The target is a ubiquinone-binding protein from Alphaproteobacteria.

Target sequence: MTAHEKTRDVPYAAEDMFALVAAVERYPDFLPWCSGARIRRRETIGGTEVLLADLIVSYKVFREQFTSRVTLDPQAGLVDVGYVQGPFRYLHNKWQFEPLPEGGCRIHFFIDFEFRSATLQKMIGAVFAKAFEKMMQAFIDRAGELYGASRGSPSFEPGAPVPSTDRSTSSAARD

Starting minibinder: PSEVERVLAIIDRLERMLRRTIRRLRRARRRGASREEIERLESLVSELHFALLMLSSVAPDIIREAQQ

All structures and outcomes here come from calculation, and none from experiment.

## Mutant 1

Binder S43, on helix 2, only grazes target R116. What does S43D do?

Prediction: The score is about level, although the aspartate forms a salt bridge with R116. The parent, meaning the best design so far, stays as it is, since only improvements are carried forward.

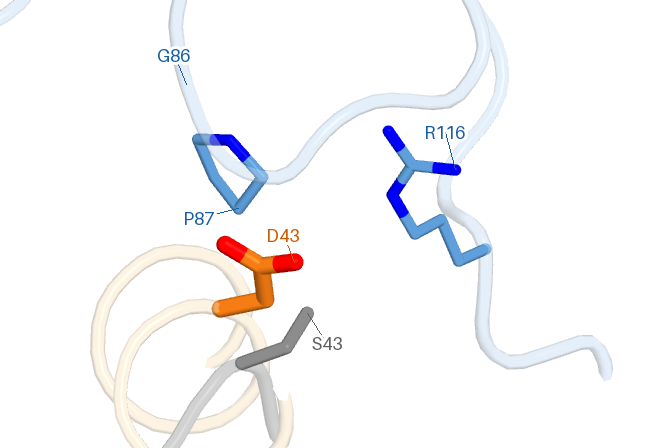
S43D near target G86, P87 and R116, with the old side chain gray, the new one orange and target residues blue. The close-ups each come from a single predicted structure, whose polar contacts are dashed; the text counts only contacts that most of the models share.

## Mutant 2

Binder M17, on helix 1, has no consistent partner on the target. How does M17Y fare?

Prediction: It ties with the parent. The tyrosine skims target S117, T119 and M123. Elsewhere the binder gains contact with target W33 but loses some with F62 and E64, so the changes may cancel.

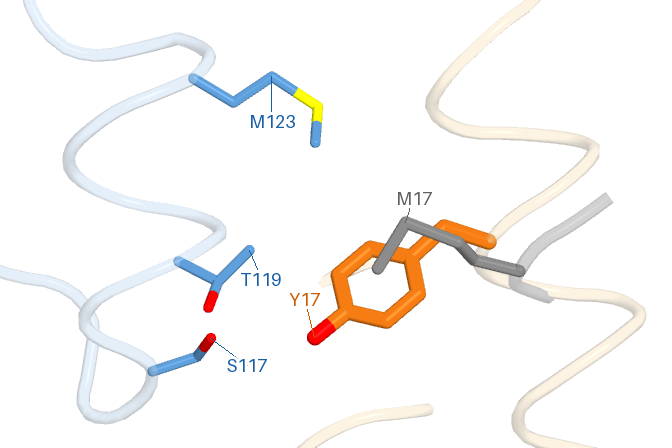
M17Y with target S117, T119 and M123.

## Mutant 3

Binder L14, on helix 1, rests against target M123. What follows from L14M?

Prediction: Computed binding hardly changes. Methionine reaches target L120 as well as M123, and either hydrophobic side chain seems to suit this patch.

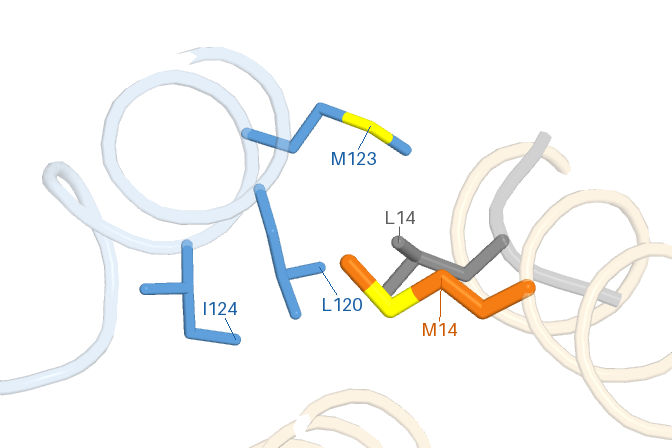
L14M beside target L120, M123 and I124.

## Mutant 4

What if S43G removes the binder side chain that brushes target R116?

Prediction: The calculation has no clear preference. Glycine makes faint contact with target P87, and the serine probably contributes little.

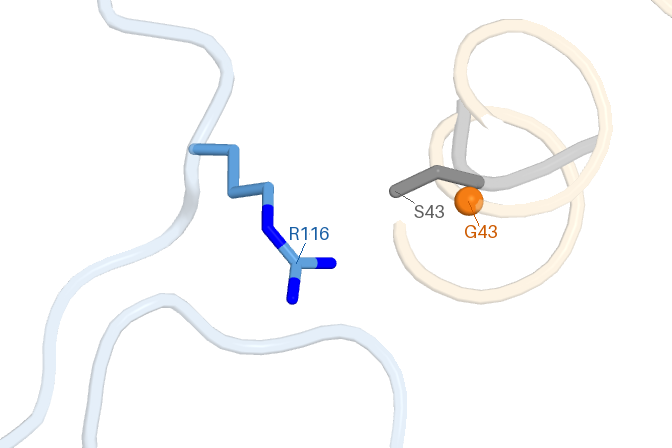
S43G near target R116.

## Mutant 5

Binder S57, on helix 2, makes only glancing contact with target K134. What is the effect of S57W?

Prediction: The mutant is predicted to bind better and becomes the parent. Tryptophan lies against target P32, W33, K134, M135 and A138, with a backbone hydrogen bond to K134. Its broad ring likely covers nonpolar surface that serine cannot reach, outweighing the lost contact between binder M54 and target F132.

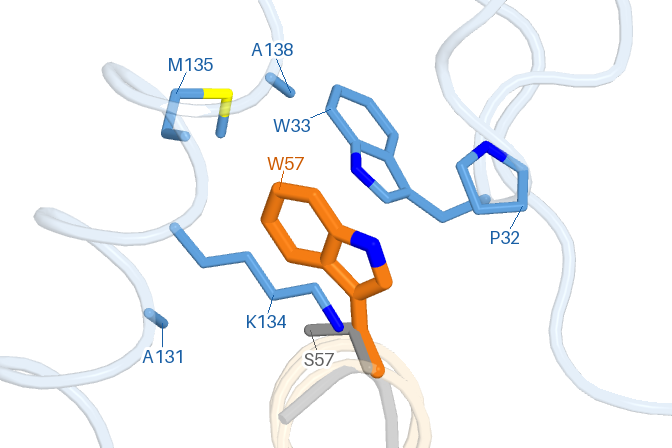
S57W among target P32, W33, K134, M135 and A138.

## Mutant 6

Binder S46, on helix 2, hydrogen-bonds to target E64 and touches P87. How does S46K compare?

Prediction: It scores much like the parent. Lysine contacts both residues but forms no hydrogen bond or salt bridge with E64, so its charge apparently adds little.

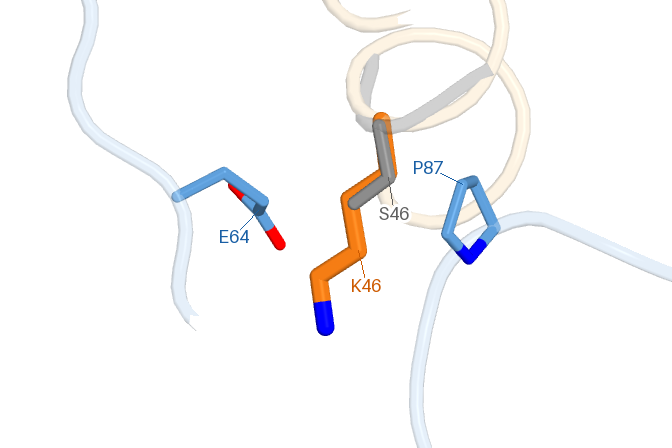
S46K with target E64 and P87.

## Mutant 7

Binder D61, on helix 2, forms a salt bridge with target K134. What happens with D61Y?

Prediction: The mutant is inferior by the score and is set aside. Tyrosine still touches K134 but cannot pair with its charge. Binder E15 also loses its bonds to target Y59 and K60, and these polar losses plausibly outweigh the packing gained elsewhere.

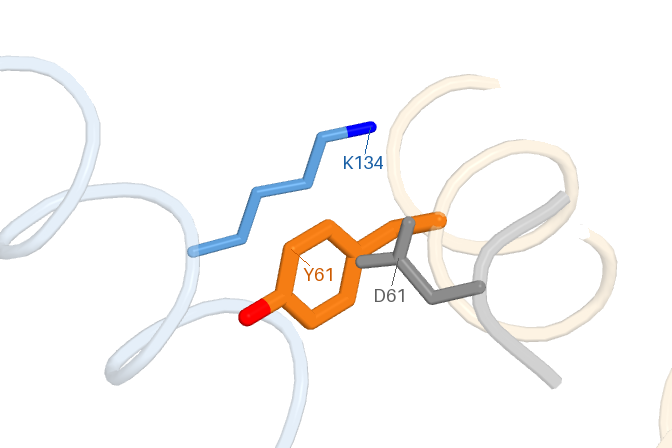
D61Y beside target K134.

## Mutant 8

In the parent carrying W57, binder S43 hydrogen-bonds to target R116. What does S43D do here?

Prediction: Modelled binding is about the same. Binder D43 and E47 both form salt bridges with R116, but the cost of drawing charges out of water may offset the attraction.

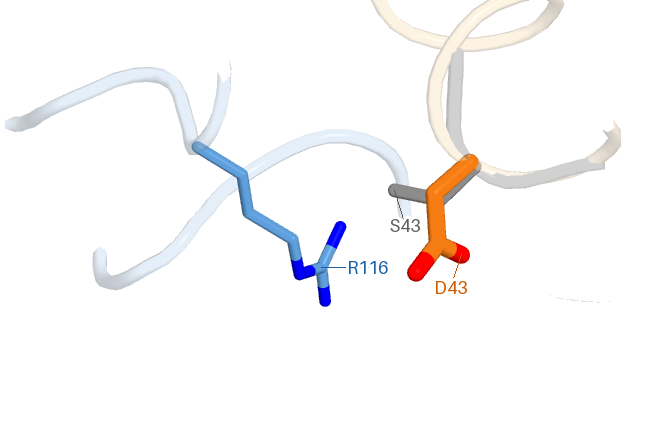
S43D with target R116.

## Mutant 9

Binder H49, on helix 2, nestles against target V57 to Y59 and F62 to E64, hydrogen-bonding to the backbone of Y59 and F62. How does H49R fare?

Prediction: It is neither favored nor disfavored. Arginine keeps only F62 and E64 as partners, but a salt bridge with E64 may make up for the missing backbone bonds.

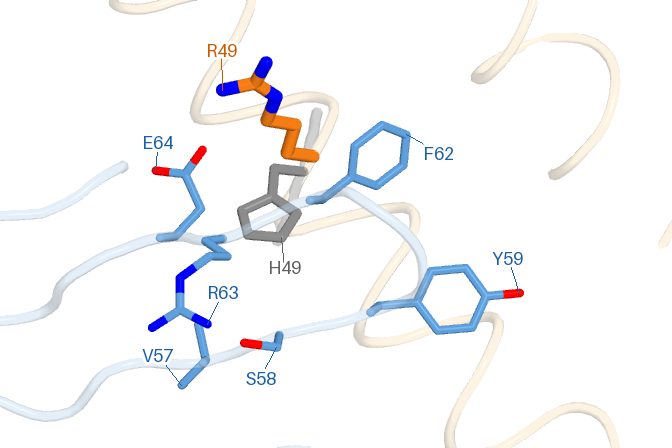
H49R among target V57, Y59, F62 and E64.

## Mutant 10

Binder E3, early in helix 1, lightly touches target K130. Does E3Y matter?

Prediction: The score scarcely moves. Tyrosine only skims target V127 and K130, and added contacts from binder V7 and L55 bring no evident benefit.

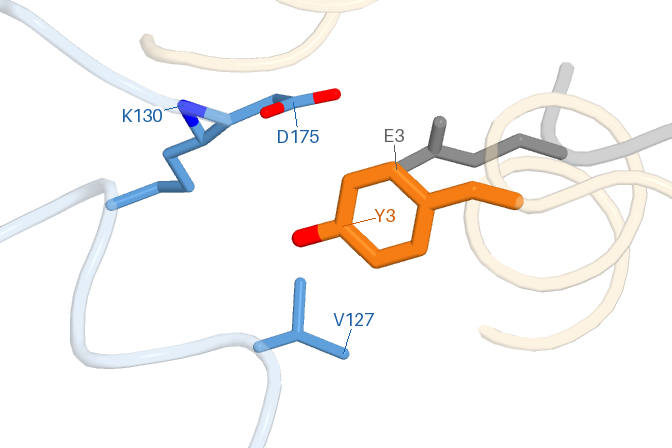
E3Y near target V127 and K130.

## Mutant 11

Binder I10, on helix 1, sits at the fringe of target M123 and I124. What comes of shortening it with I10V?

Prediction: The mutant is on a par with the parent. Valine keeps the same faint contacts, suggesting that the extra carbon is dispensable.

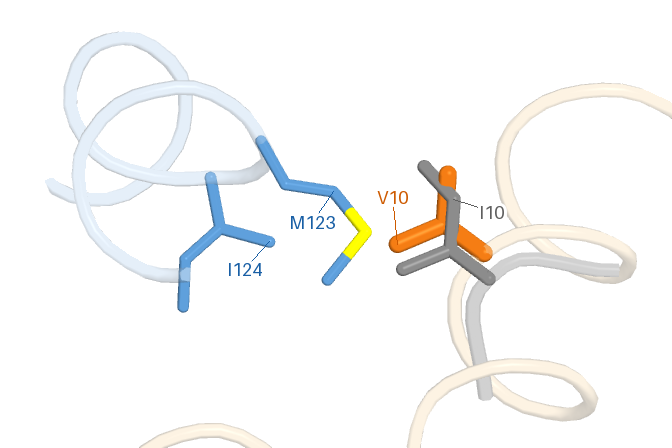
I10V with target M123 and I124.

## Mutant 12

Binder L53, on helix 2, lies against target W33, V57 and S58. What does L53Y bring?

Prediction: This is a poorer predicted binder, so leucine stays. Tyrosine keeps W33 and V57 and reaches target F66, but binder H49 loses contact with V57 and its hydrogen bond to the backbone of target Y59. The bulkier, more polar ring may fit badly and displace its neighbor.

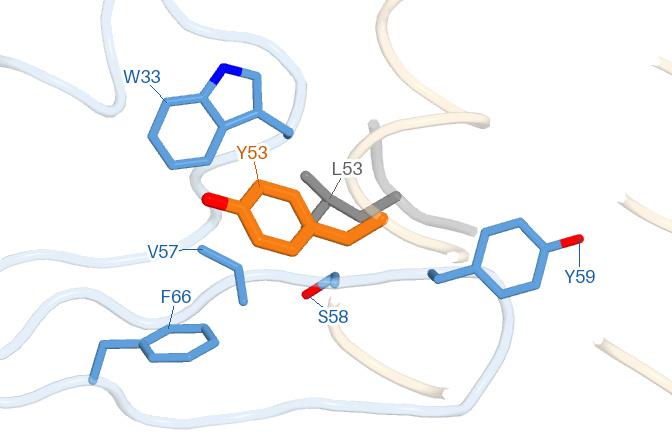
L53Y among target W33, V57, S58, Y59 and F66.

## Mutant 13

Binder R13, on helix 1, leans on target M123. How does R13M compare?

Prediction: The two score alike. Methionine preserves the contact, which probably depends on a long side chain more than on charge.

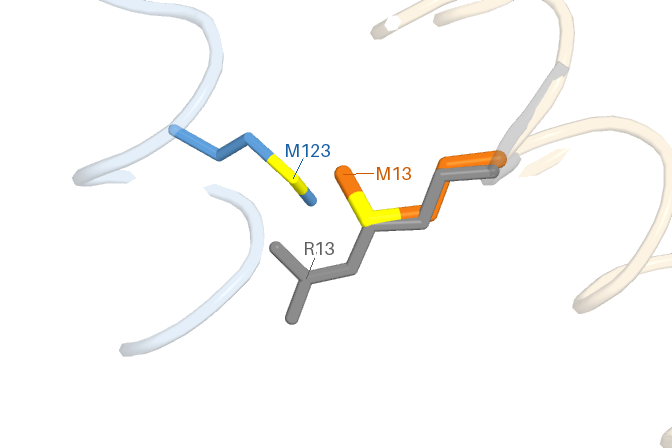
R13M beside target M123.

## Mutant 14

Binder L44, on helix 2, just reaches target S117. What is the result of L44F?

Prediction: Expected binding is essentially unchanged. Phenylalanine meets S117 more fully, but a small polar residue presumably offers the ring little to bury.

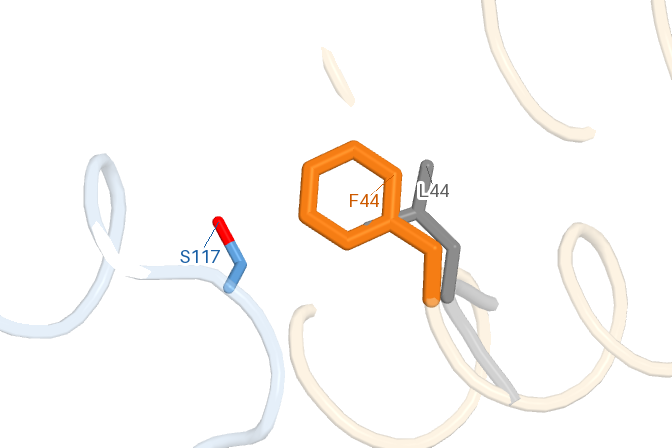
L44F near target S117.

## Mutant 15

Binder F50, in the middle of helix 2, contacts target P87, F88, F115 and F128. What happens with F50M?

Prediction: The edit is favored by the calculation and joins S57W in the parent. Methionine keeps all those partners except F128. Binder M17 gains contact with target M123 and binder E47 a salt bridge with target R116, while some other contacts disappear. A flexible chain may fit this aromatic cluster more easily, though the contacts alone do not explain the gain.

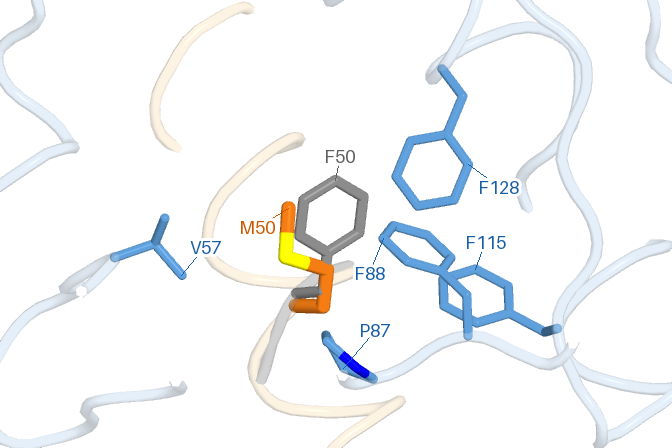
F50M among target V57, P87, F88, F115 and F128.

## Mutant 16

Binder E15, on helix 1, now only grazes target K60. What does E15D change?

Prediction: The score holds roughly steady. The shorter aspartate has no lasting target contact, so this position seems to matter little in the current parent.

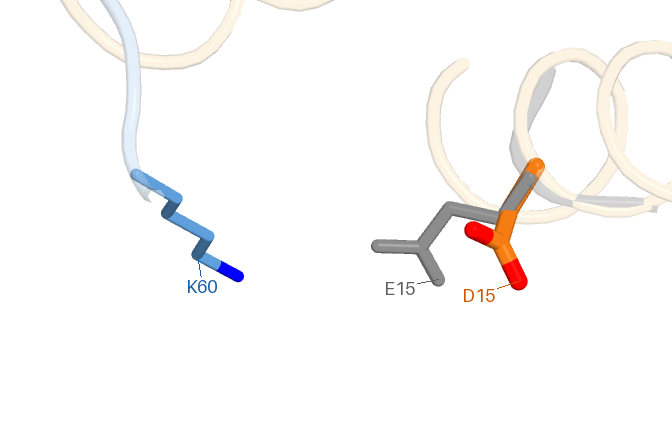
E15D with target K60.

## Mutant 17

Binder L55, on helix 2, rests on target V127. How does L55A fare?

Prediction: The mutant is superior by the score and becomes the parent. Alanine hardly reaches V127, and binder L53 loses target S58, but binder M50 and M54 gain contact with target V57 and F113, respectively. Less bulk may let the helix settle more snugly.

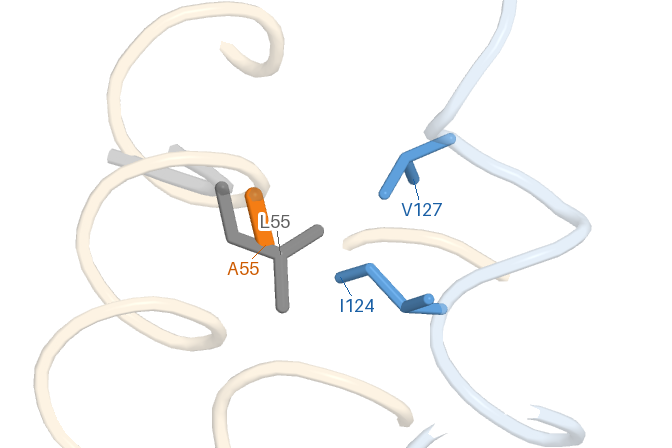
L55A near target I124 and V127.

## What does this target want from a binder?

The best design combines S57W, F50M and L55A, and is predicted to bind far better than the start, with a confidently modelled interface.

Final sequence: PSEVERVLAIIDRLERMLRRTIRRLRRARRRGASREEIERLESLVSELHMALLMASWVAPDIIREAQQ

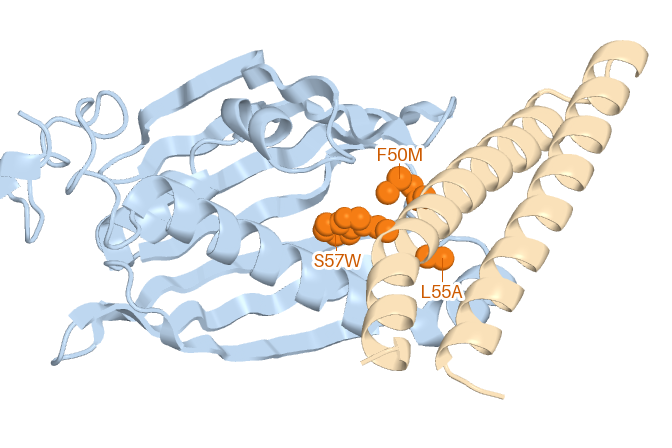
The final complex, with the target pale blue, the binder pale orange and the side chains changed by F50M, L55A and S57W as orange spheres.

The predictions favor an interface carried by helix 2, with hydrophobic side chains sized to each site. Binder position 57 prefers a large aromatic against target W33, K134 and M135. Position 50 prefers flexible methionine against target F88 and F115. A small residue suits position 55, beside binder M54, which contacts target F113, F128 and F132.

Polar contacts border this core in the model. An acidic residue at binder position 61 pairs with target K134, binder S46 and H49 hydrogen-bond to target E64, and binder E47 bonds to the backbone of target R116 and S117. Helix 1 adds contacts with target M123 and F62 and tolerates every edit tried there.

The calculations argue against tyrosine in place of binder L53 or D61. They also give little reward for extra salt bridges or larger rings at the edge of the interface, so a new contact alone is a poor guide to better predicted binding.